The starting design is an antibody Fv set against a bacterial four-helix bundle protein. All structures and binding changes described here are computed, and none is confirmed by measurement.

Target sequence: MRDFRSLDVWRKSHALTLQIHRLTEAFPKAESAGLGGTMRRWSANMTMKIAEACGRDTPFDYVASLRQSRGFATELEYQLLLARDLTFLVEGSYDPIQNDLVEVRKMLTGLIRSQAV

Starting design: VH: DVQLQESGPSLVKPSQTLSLTCSVTGDSSSYFVVSWIRKFPGNRLEYMGYVTADGKTRYNPSLKSRISITRDTSKNQYYLDLNSVTTEDTATYYCANFFLDYWGQGTLVTVSA VL: DIVLTQSPATLSVTPGNSVSLSCRASQSVTIELHWYQQKSHESPRLLIKYAFIRESGIPSRFRGRGRGTRFRLSINSVETEDFGMYFCQQSRLRPDTFGGGTKLEIK

The predicted pose of the binder on its target:
Amino acid sequence: MRDFRSLDVWRKSHALTLQIHRLTEAFPKAESAGLGGTMRRWSANMTMKIAEACGRDTPFDYVASLRQSRGFATELEYQLLLARDLTFLVEGSYDPIQNDLVEVRKMLTGLIRSQAV
Amino acid sequence: DVQLQESGPSLVKPSQTLSLTCSVTGDSSSYFVVSWIRKFPGNRLEYMGYVTADGKTRYNPSLKSRISITRDTSKNQYYLDLNSVTTEDTATYYCANFFLDYWGQGTLVTVSA
Amino acid sequence: DIVLTQSPATLSVTPGNSVSLSCRASQSVTIELHWYQQKSHESPRLLIKYAFIRESGIPSRFRGRGRGTRFRLSINSVETEDFGMYFCQQSRLRPDTFGGGTKLEIK
């Protein structure tokens, strides 16, 4: 039985979820519940789908859950860009978080490919 | 590049208000959040609080009755006021960004009669 | 408040050797534990965030591990520029708190 806590992609995704919660705390007061709330929800869903994958019985279902995680990661990448362009992000935060998110997306892609065949 | 620099008096008398300024300089179109941290003699660090450019604050509860962190967005300056100081408030005071990954140089403030 | 206890207080090492610094939290901080270096006359510098993620520009000889209440910072093949103070900091429970530090010095 696979433990999601031992997966490097889960560890990085979980850390990123915690980062998003902290980041959105600093959003302008009016925006924290709007886009900030959406970003918190998407980051959590990205991480939850990795955990869900570990509970699946077949390689096909495992990959399906990982693809859903990658979908949330891609949408979160857009939400981060939107937050930057609307000037909600604290100074200097976009590039590090965007790089970490891209890394999670790459790790998910590699894990999905490892199930090919 | 964006730079943070602390300024203010180096000596404050007990019972007075310690007032410091963090000046943010350099080219930036980003949303700023300034945190204040102090380092006591003996290397103990204490997180004091932050203020956002739109005026949102969060303070360390141990300082809540004495601390005020404010800003003037037209000057790109962020202010720390600590009321009713004692010799126990002697420390090096730093401003930093929200995630504490970039810090000013620090300024030593001594509280003595 | 969450108390962070760092050990040892001082660690002497010959350059080229490896070391491990400890940080213990009074209650779980999950992975919300960060490591800083502070050299003489400098401001603190973030090394590791969220227990194991290196900040951009930090050499790979710095590695973090742990979760919950017990954390370690490892430095493989210590270089002369690595000597100084090392602090842990938690961001799980407000207010954020720092450990008392470990001084890394030449043996």

Numbering runs sequentially along each chain. Residues marked VH or VL are the antibody's, and unmarked ones are the target's.

VL lies along a helix from Arg11 to Arg22, covering it with VL Ile31, Tyr50 and Phe52. In the middle, VH Phe98 and Phe99 pack against Arg22 and Val90. CDR-H1 meets the loop around Val90, while CDR-H2 reaches from Glu25 to Lys29. Each trial makes changes to the incumbent, the best design so far, and is compared with it.

Does the antibody attach better after VH Y31N, VL T30S and VL S91T?

Prediction: Yes, it attaches better, and this becomes the incumbent. VH Asn31 gives up the tyrosine's packing on Pro28 but keeps the hydrogen bond to the Ala26 backbone and adds one to the Phe88 backbone. A short amide may suit these exposed loop backbones. VL Ser30 only grazes the helix, and VL Thr91 still packs on Arg22, though its backbone hydrogen bond is gone. The credit cannot be divided among the changes.

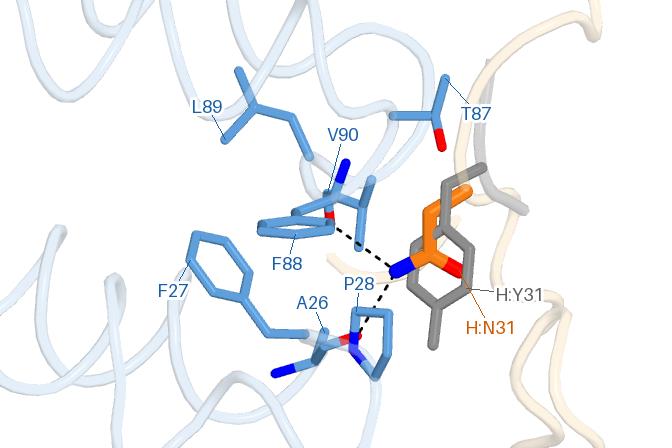
VH Y31N beside Ala26, Phe88 and Val90, with the old side chain gray, the new one orange and target residues blue. Each close-up shows one of several predicted models, with close polar atoms joined by dashes; a bond that most other predictions lack is treated as absent in the text.

What happens to binding with VH R58Y, VH F99I and VL Y50R?

Prediction: Binding falls sharply. VH Phe99 packs on Arg22, Leu23, Val90 and Ser93, whereas isoleucine merely brushes Leu23. VL Arg50 loses the tyrosine's contact with Leu18, and VH Tyr58 drops a faint one with Glu25. The salt bridge from VL Lys49 to Asp100 also goes. Thinner hydrophobic packing in both chains is a likely cause.

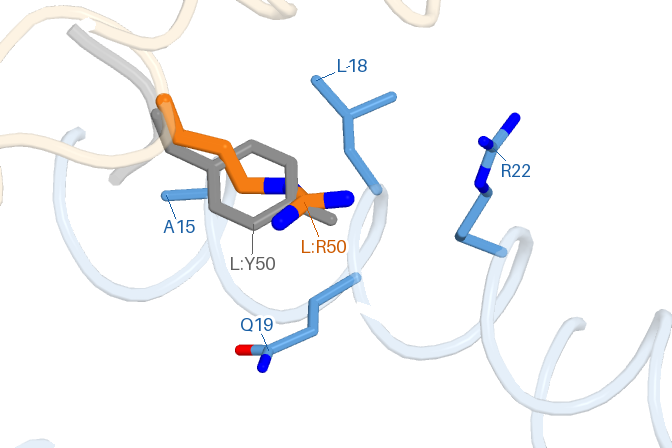
VL Y50R with Ala15, Leu18 and Gln19.

Is binding lower or higher after VH S28R, S29L and N31T with VL F52Y?

Prediction: Lower. VH Thr31 bonds to the Leu89 backbone but loses the asparagine's bonds to Ala26 and Phe88. VH Arg28 brings positive charge close to Arg84, and VH Leu29 hardly reaches Glu91. VL Tyr52 gains a bond to the Arg11 backbone while leaving Lys12 and Ala15. Repulsion and lost contacts may both contribute.

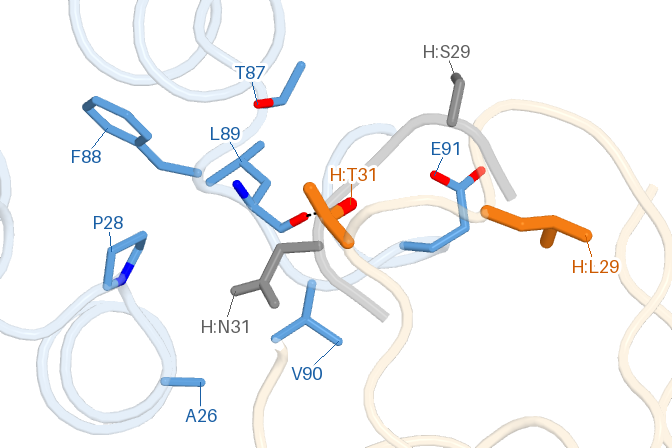
VH N31T and S29L near Thr87, Phe88, Leu89 and Glu91.

Are VH V33S and F98S with VL S30D and D96T a help, a hindrance or neither?

Prediction: A serious hindrance. The complex cannot be modelled with confidence, so the new contacts are unknown. In the incumbent, VH Val33 and Phe98 both rest on Val90, and the ring also covers Arg22 and Ala26. Small polar serines would plausibly leave this patch bare. The replaced VL residues make only glancing contact.

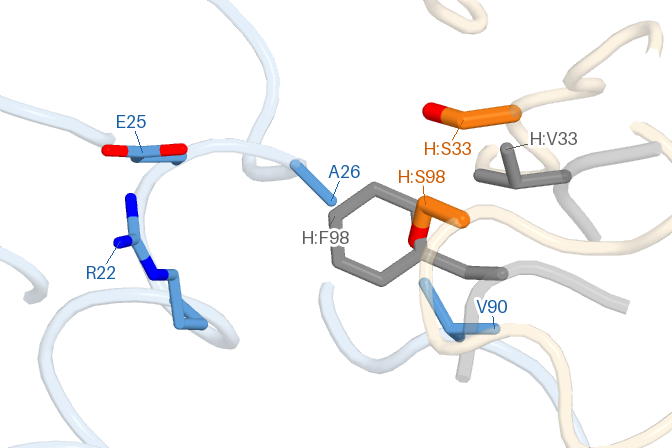
VH F98S and V33S with Arg22, Ala26 and Val90.

Does VH F98L make the antibody attach better?

Prediction: No, it attaches less well. Leucine keeps Val90 but loses Arg22 and Ala26, and the neighbouring VH Phe99 slips off Val90. As this is the only change, it suggests that hydrophobicity is not enough here: the ring's breadth seems to matter.

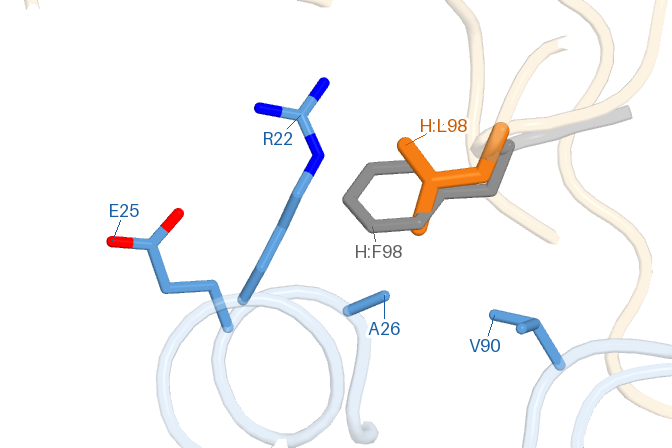
VH F98L among Arg22, Ala26 and Val90.

How does binding respond to VH K56L, F98L and F99Y with VL F52Y?

Prediction: Binding drops steeply, and no reliable placement emerges. VH F98L is already unfavorable alone. In addition, leucine cannot make the side-chain hydrogen bonds that VH Lys56 offers the Glu25 and Phe27 backbones, and the tyrosines add hydroxyls to rings that pack against the target. Their separate effects are unknown.

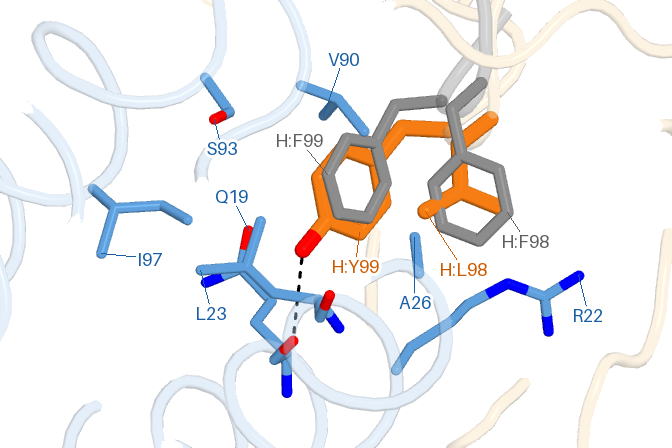
VH F99Y and F98L with Arg22, Leu23, Val90 and Ser93.

Does VH F32I leave binding lower or higher?

Prediction: Neither; it is essentially the same, and the incumbent stays. Isoleucine packs on Glu91 as phenylalanine does. VH Ser30 gains contact with Glu91 while VH Phe99 loses Val90. This position apparently does not need a ring.

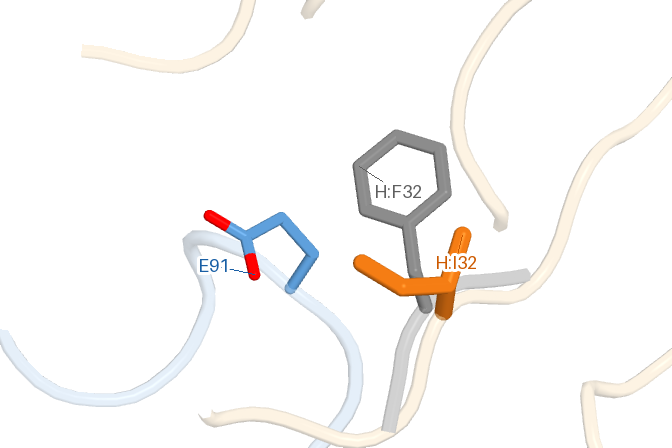
VH F32I next to Glu91.

What is the verdict on VL D96W: help, hindrance or neither?

Prediction: Neither, really, so it is not kept. The aspartate only skims Arg22 in the incumbent, and tryptophan packs against it. Aromatic rings often pair well with arginine, but the added contact brings no evident benefit here.

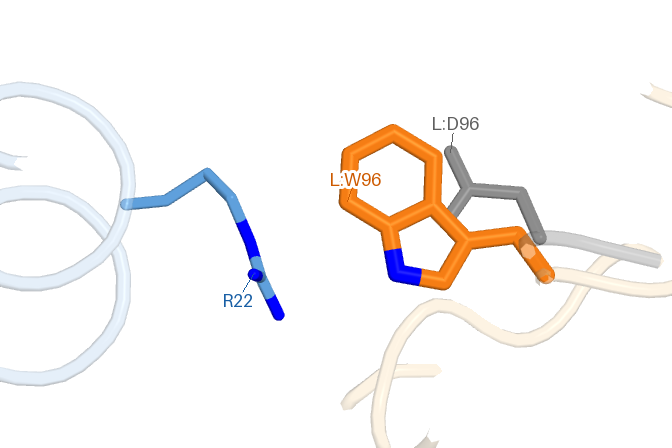
VL D96W next to Arg22.

Is attachment any better after VH S30Q?

Prediction: No, it is about as before, and the serine stays. The longer glutamine turns a faint touch on Thr87 into packing. VL Lys49 loses its hydrogen bond to Gln19, as it does with VL D96W, so that bond alone seems a poor guide to the outcome.

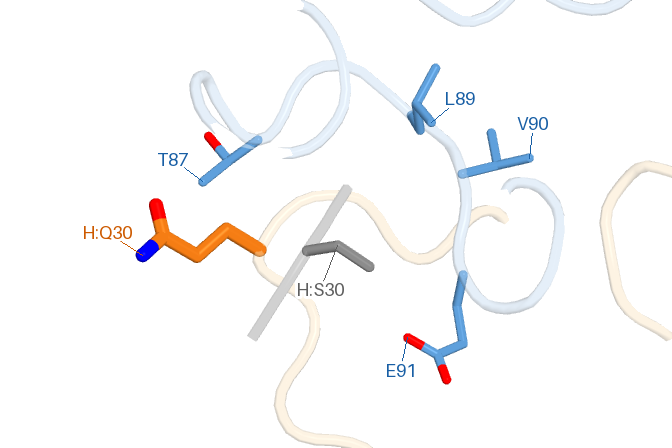
VH S30Q beside Thr87 and Glu91.

Suppose VH S28F, VH V33F and VL I31V are introduced. What happens to binding?

Prediction: Binding decreases. VH Phe28 now packs on Glu91, and VH Phe33 adds Ala26 to its contact with Val90. However, the shorter VL Val31 scarcely reaches His14, Ala15 and Leu18, where isoleucine fits closely. VH Asp54 and Lys56 also lose bonds to the Lys29 and Glu25 backbones. These losses may outweigh the new packing.

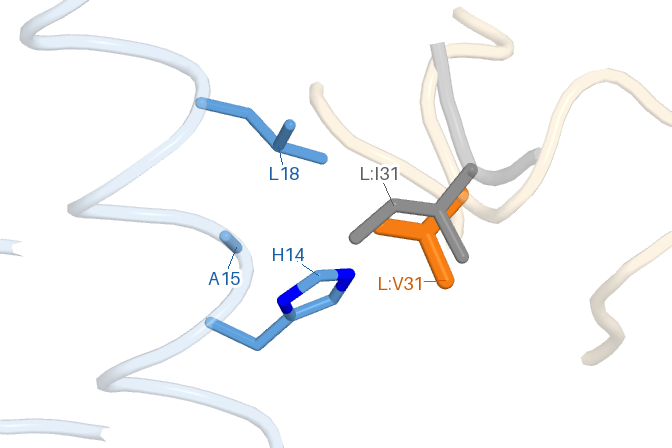
VL I31V facing His14, Ala15 and Leu18.

Is binding lower or higher with VH F32I and Y102F plus VL Y50E and D96N?

Prediction: Lower. VL Glu50 keeps Ala15 and Gln19 but loses Leu18, just as arginine does. With either charge falling short, the tyrosine's broad face may be what this helix favors, though neither replacement is tested alone. VH Ile32 loosens on Glu91, VL Asn96 leaves Arg22, and VH position 102 has no lasting contact with either ring.

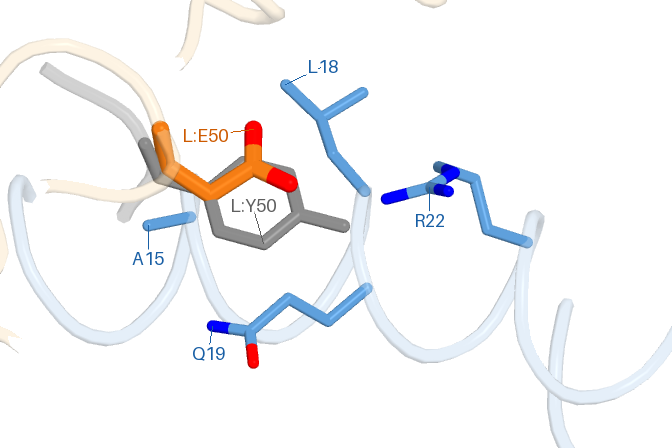
VL Y50E with Ala15, Leu18 and Gln19.

Does VH F32Y help, hinder or do neither?

Prediction: Neither, and the incumbent stands. Tyrosine packs on Glu91 like phenylalanine, and its hydroxyl finds no new partner on the target. Together with the isoleucine result, this suggests a tolerant position.

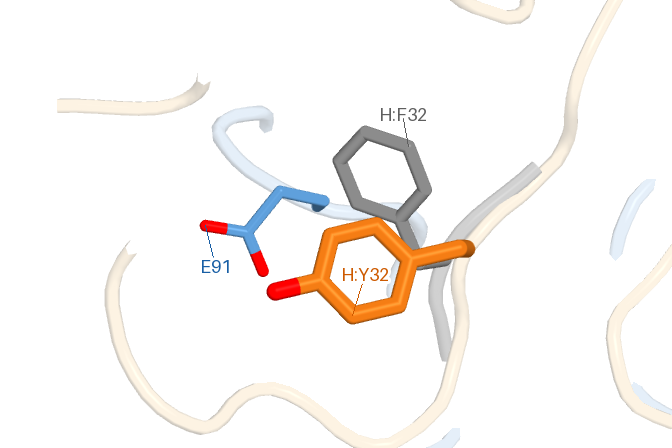
VH F32Y next to Glu91.

Does the antibody attach better with VH S30V and F99M plus VL T91N and D96N?

Prediction: No, it attaches less well. VH Met99 retains only Arg22 from the phenylalanine's contacts, and VH Val30 packs on Glu91. VL Asn91 swaps packing on Arg22 for a backbone hydrogen bond, while VL Asn96 loses touch with it. Arg22 gains a salt bridge from VL Glu32 but also a like-charged neighbour, VL Arg92. These mixed shifts do not single out a cause.

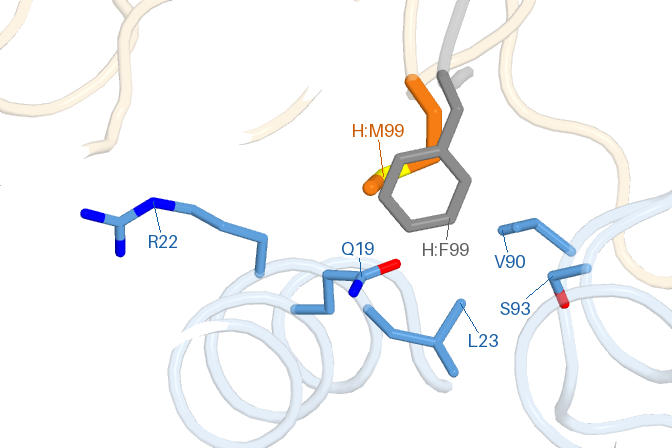
VH F99M with Arg22, Leu23, Val90 and Ser93.

What does VH K56R do to binding?

Prediction: Binding increases, and this design takes over as incumbent. Lysine bonds to the Glu25 and Phe27 backbones; arginine keeps the Phe27 bond and packs against Lys29 instead of bonding to Glu25. The gain belongs to this change alone, probably because the longer, flat-ended side chain can lie along the target while still donating a hydrogen bond.

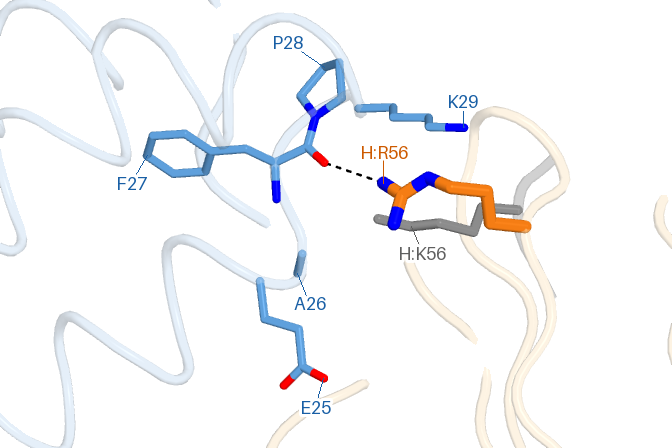
VH K56R near Glu25, Phe27 and Lys29.

With VH Arg56 in place, is binding lower or higher after VH F98L?

Prediction: Lower. Leucine loses the ring's packing on Ala26, although a backbone hydrogen bond to Arg22 appears. VH Arg56 picks up the Glu25 backbone, while VH Arg58 loses its salt bridge to that residue. In both backgrounds leucine leaves Ala26, which points to that contact as a reason for keeping phenylalanine.

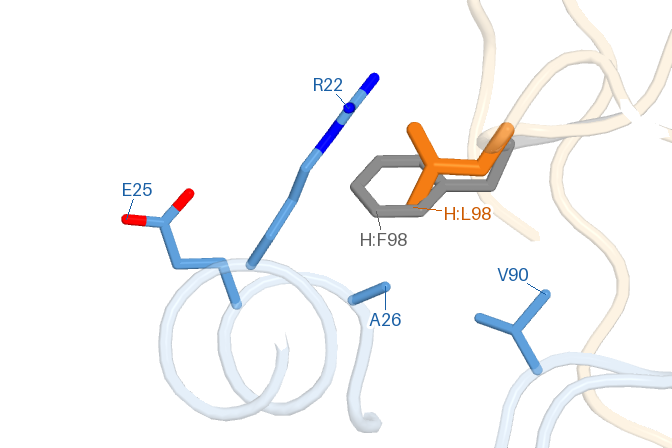
VH F98L with Arg22, Glu25 and Ala26.

Are VH F99M and D101F with VL E55M and R92S a help, a hindrance or neither?

Prediction: A help, and all are carried forward. VH Asp101 and VL Glu55 have no stable target contact, but VH Phe101 packs on Ser93, Pro96 and Ile97, and VL Met55 joins it on Pro96. Covering this largely nonpolar helix surface plausibly drives the gain, though no change is isolated. VH Met99 holds Arg22 and Leu23 but gives up Val90, and VL position 92 stays out of contact. CDR-H1 also shifts, with VH Ser29 and Asn31 bonding to the Thr87 backbone and the latter releasing Ala26.

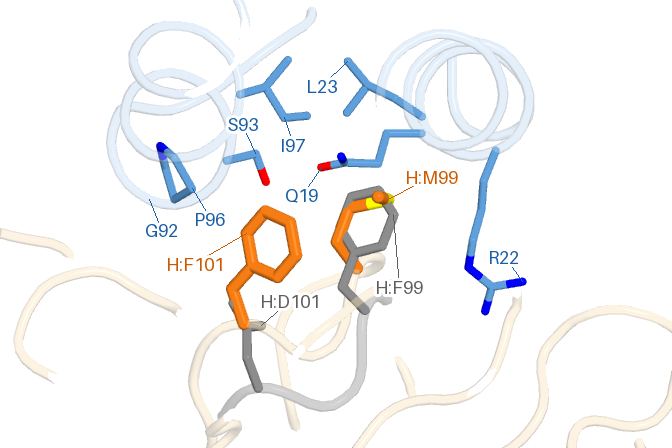
VH F99M and D101F with Arg22, Leu23, Ser93, Pro96 and Ile97.

That last design is the best overall, and its predicted binding is far better than the starting design's. It carries VH Y31N, K56R, F99M and D101F with VL T30S, E55M, S91T and R92S.

Final design: VH: DVQLQESGPSLVKPSQTLSLTCSVTGDSSSNFVVSWIRKFPGNRLEYMGYVTADGRTRYNPSLKSRISITRDTSKNQYYLDLNSVTTEDTATYYCANFMLFYWGQGTLVTVSA VL: DIVLTQSPATLSVTPGNSVSLSCRASQSVSIELHWYQQKSHESPRLLIKYAFIRMSGIPSRFRGRGRGTRFRLSINSVETEDFGMYFCQQTSLRPDTFGGGTKLEIK

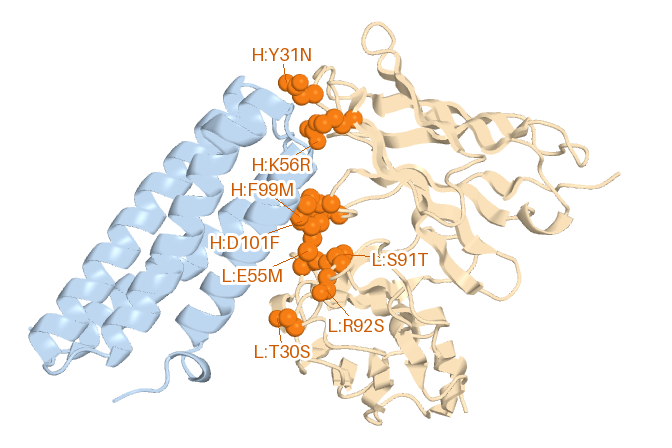
The final complex, with the target pale blue, the antibody pale orange and side chains that differ from the start as orange spheres.

For this target, the predictions favor broad hydrophobic coverage of the helices, with hydrogen bond donors at the loops. The clearest preferences, each tested alone, are phenylalanine over leucine at VH 98, against Arg22 and Ala26, and arginine over lysine at VH 56, against Phe27 and Lys29.

Combined changes suggest the rest. VH 99 needs a nonpolar side chain that reaches Arg22 and Leu23, such as phenylalanine or, in the final setting, methionine. VH Phe101 and VL Met55 extend coverage to Pro96, and VH Asn31 suits the backbone around Thr87. VL Ile31, Tyr50 and Phe52 cover the helix around Ala15, while VL Lys49, Arg94 and Asp96 pair with Asp100, Glu25 and Arg22 respectively.

The predictions argue against shrinking VH Phe98 or VL Ile31, putting a charge at VL 50, or placing arginine near Arg84, though only the first is tested alone. Larger side chains at VH 30, VH 32 and VL 96 bring no computed gain by themselves, so extra contact is not always an improvement.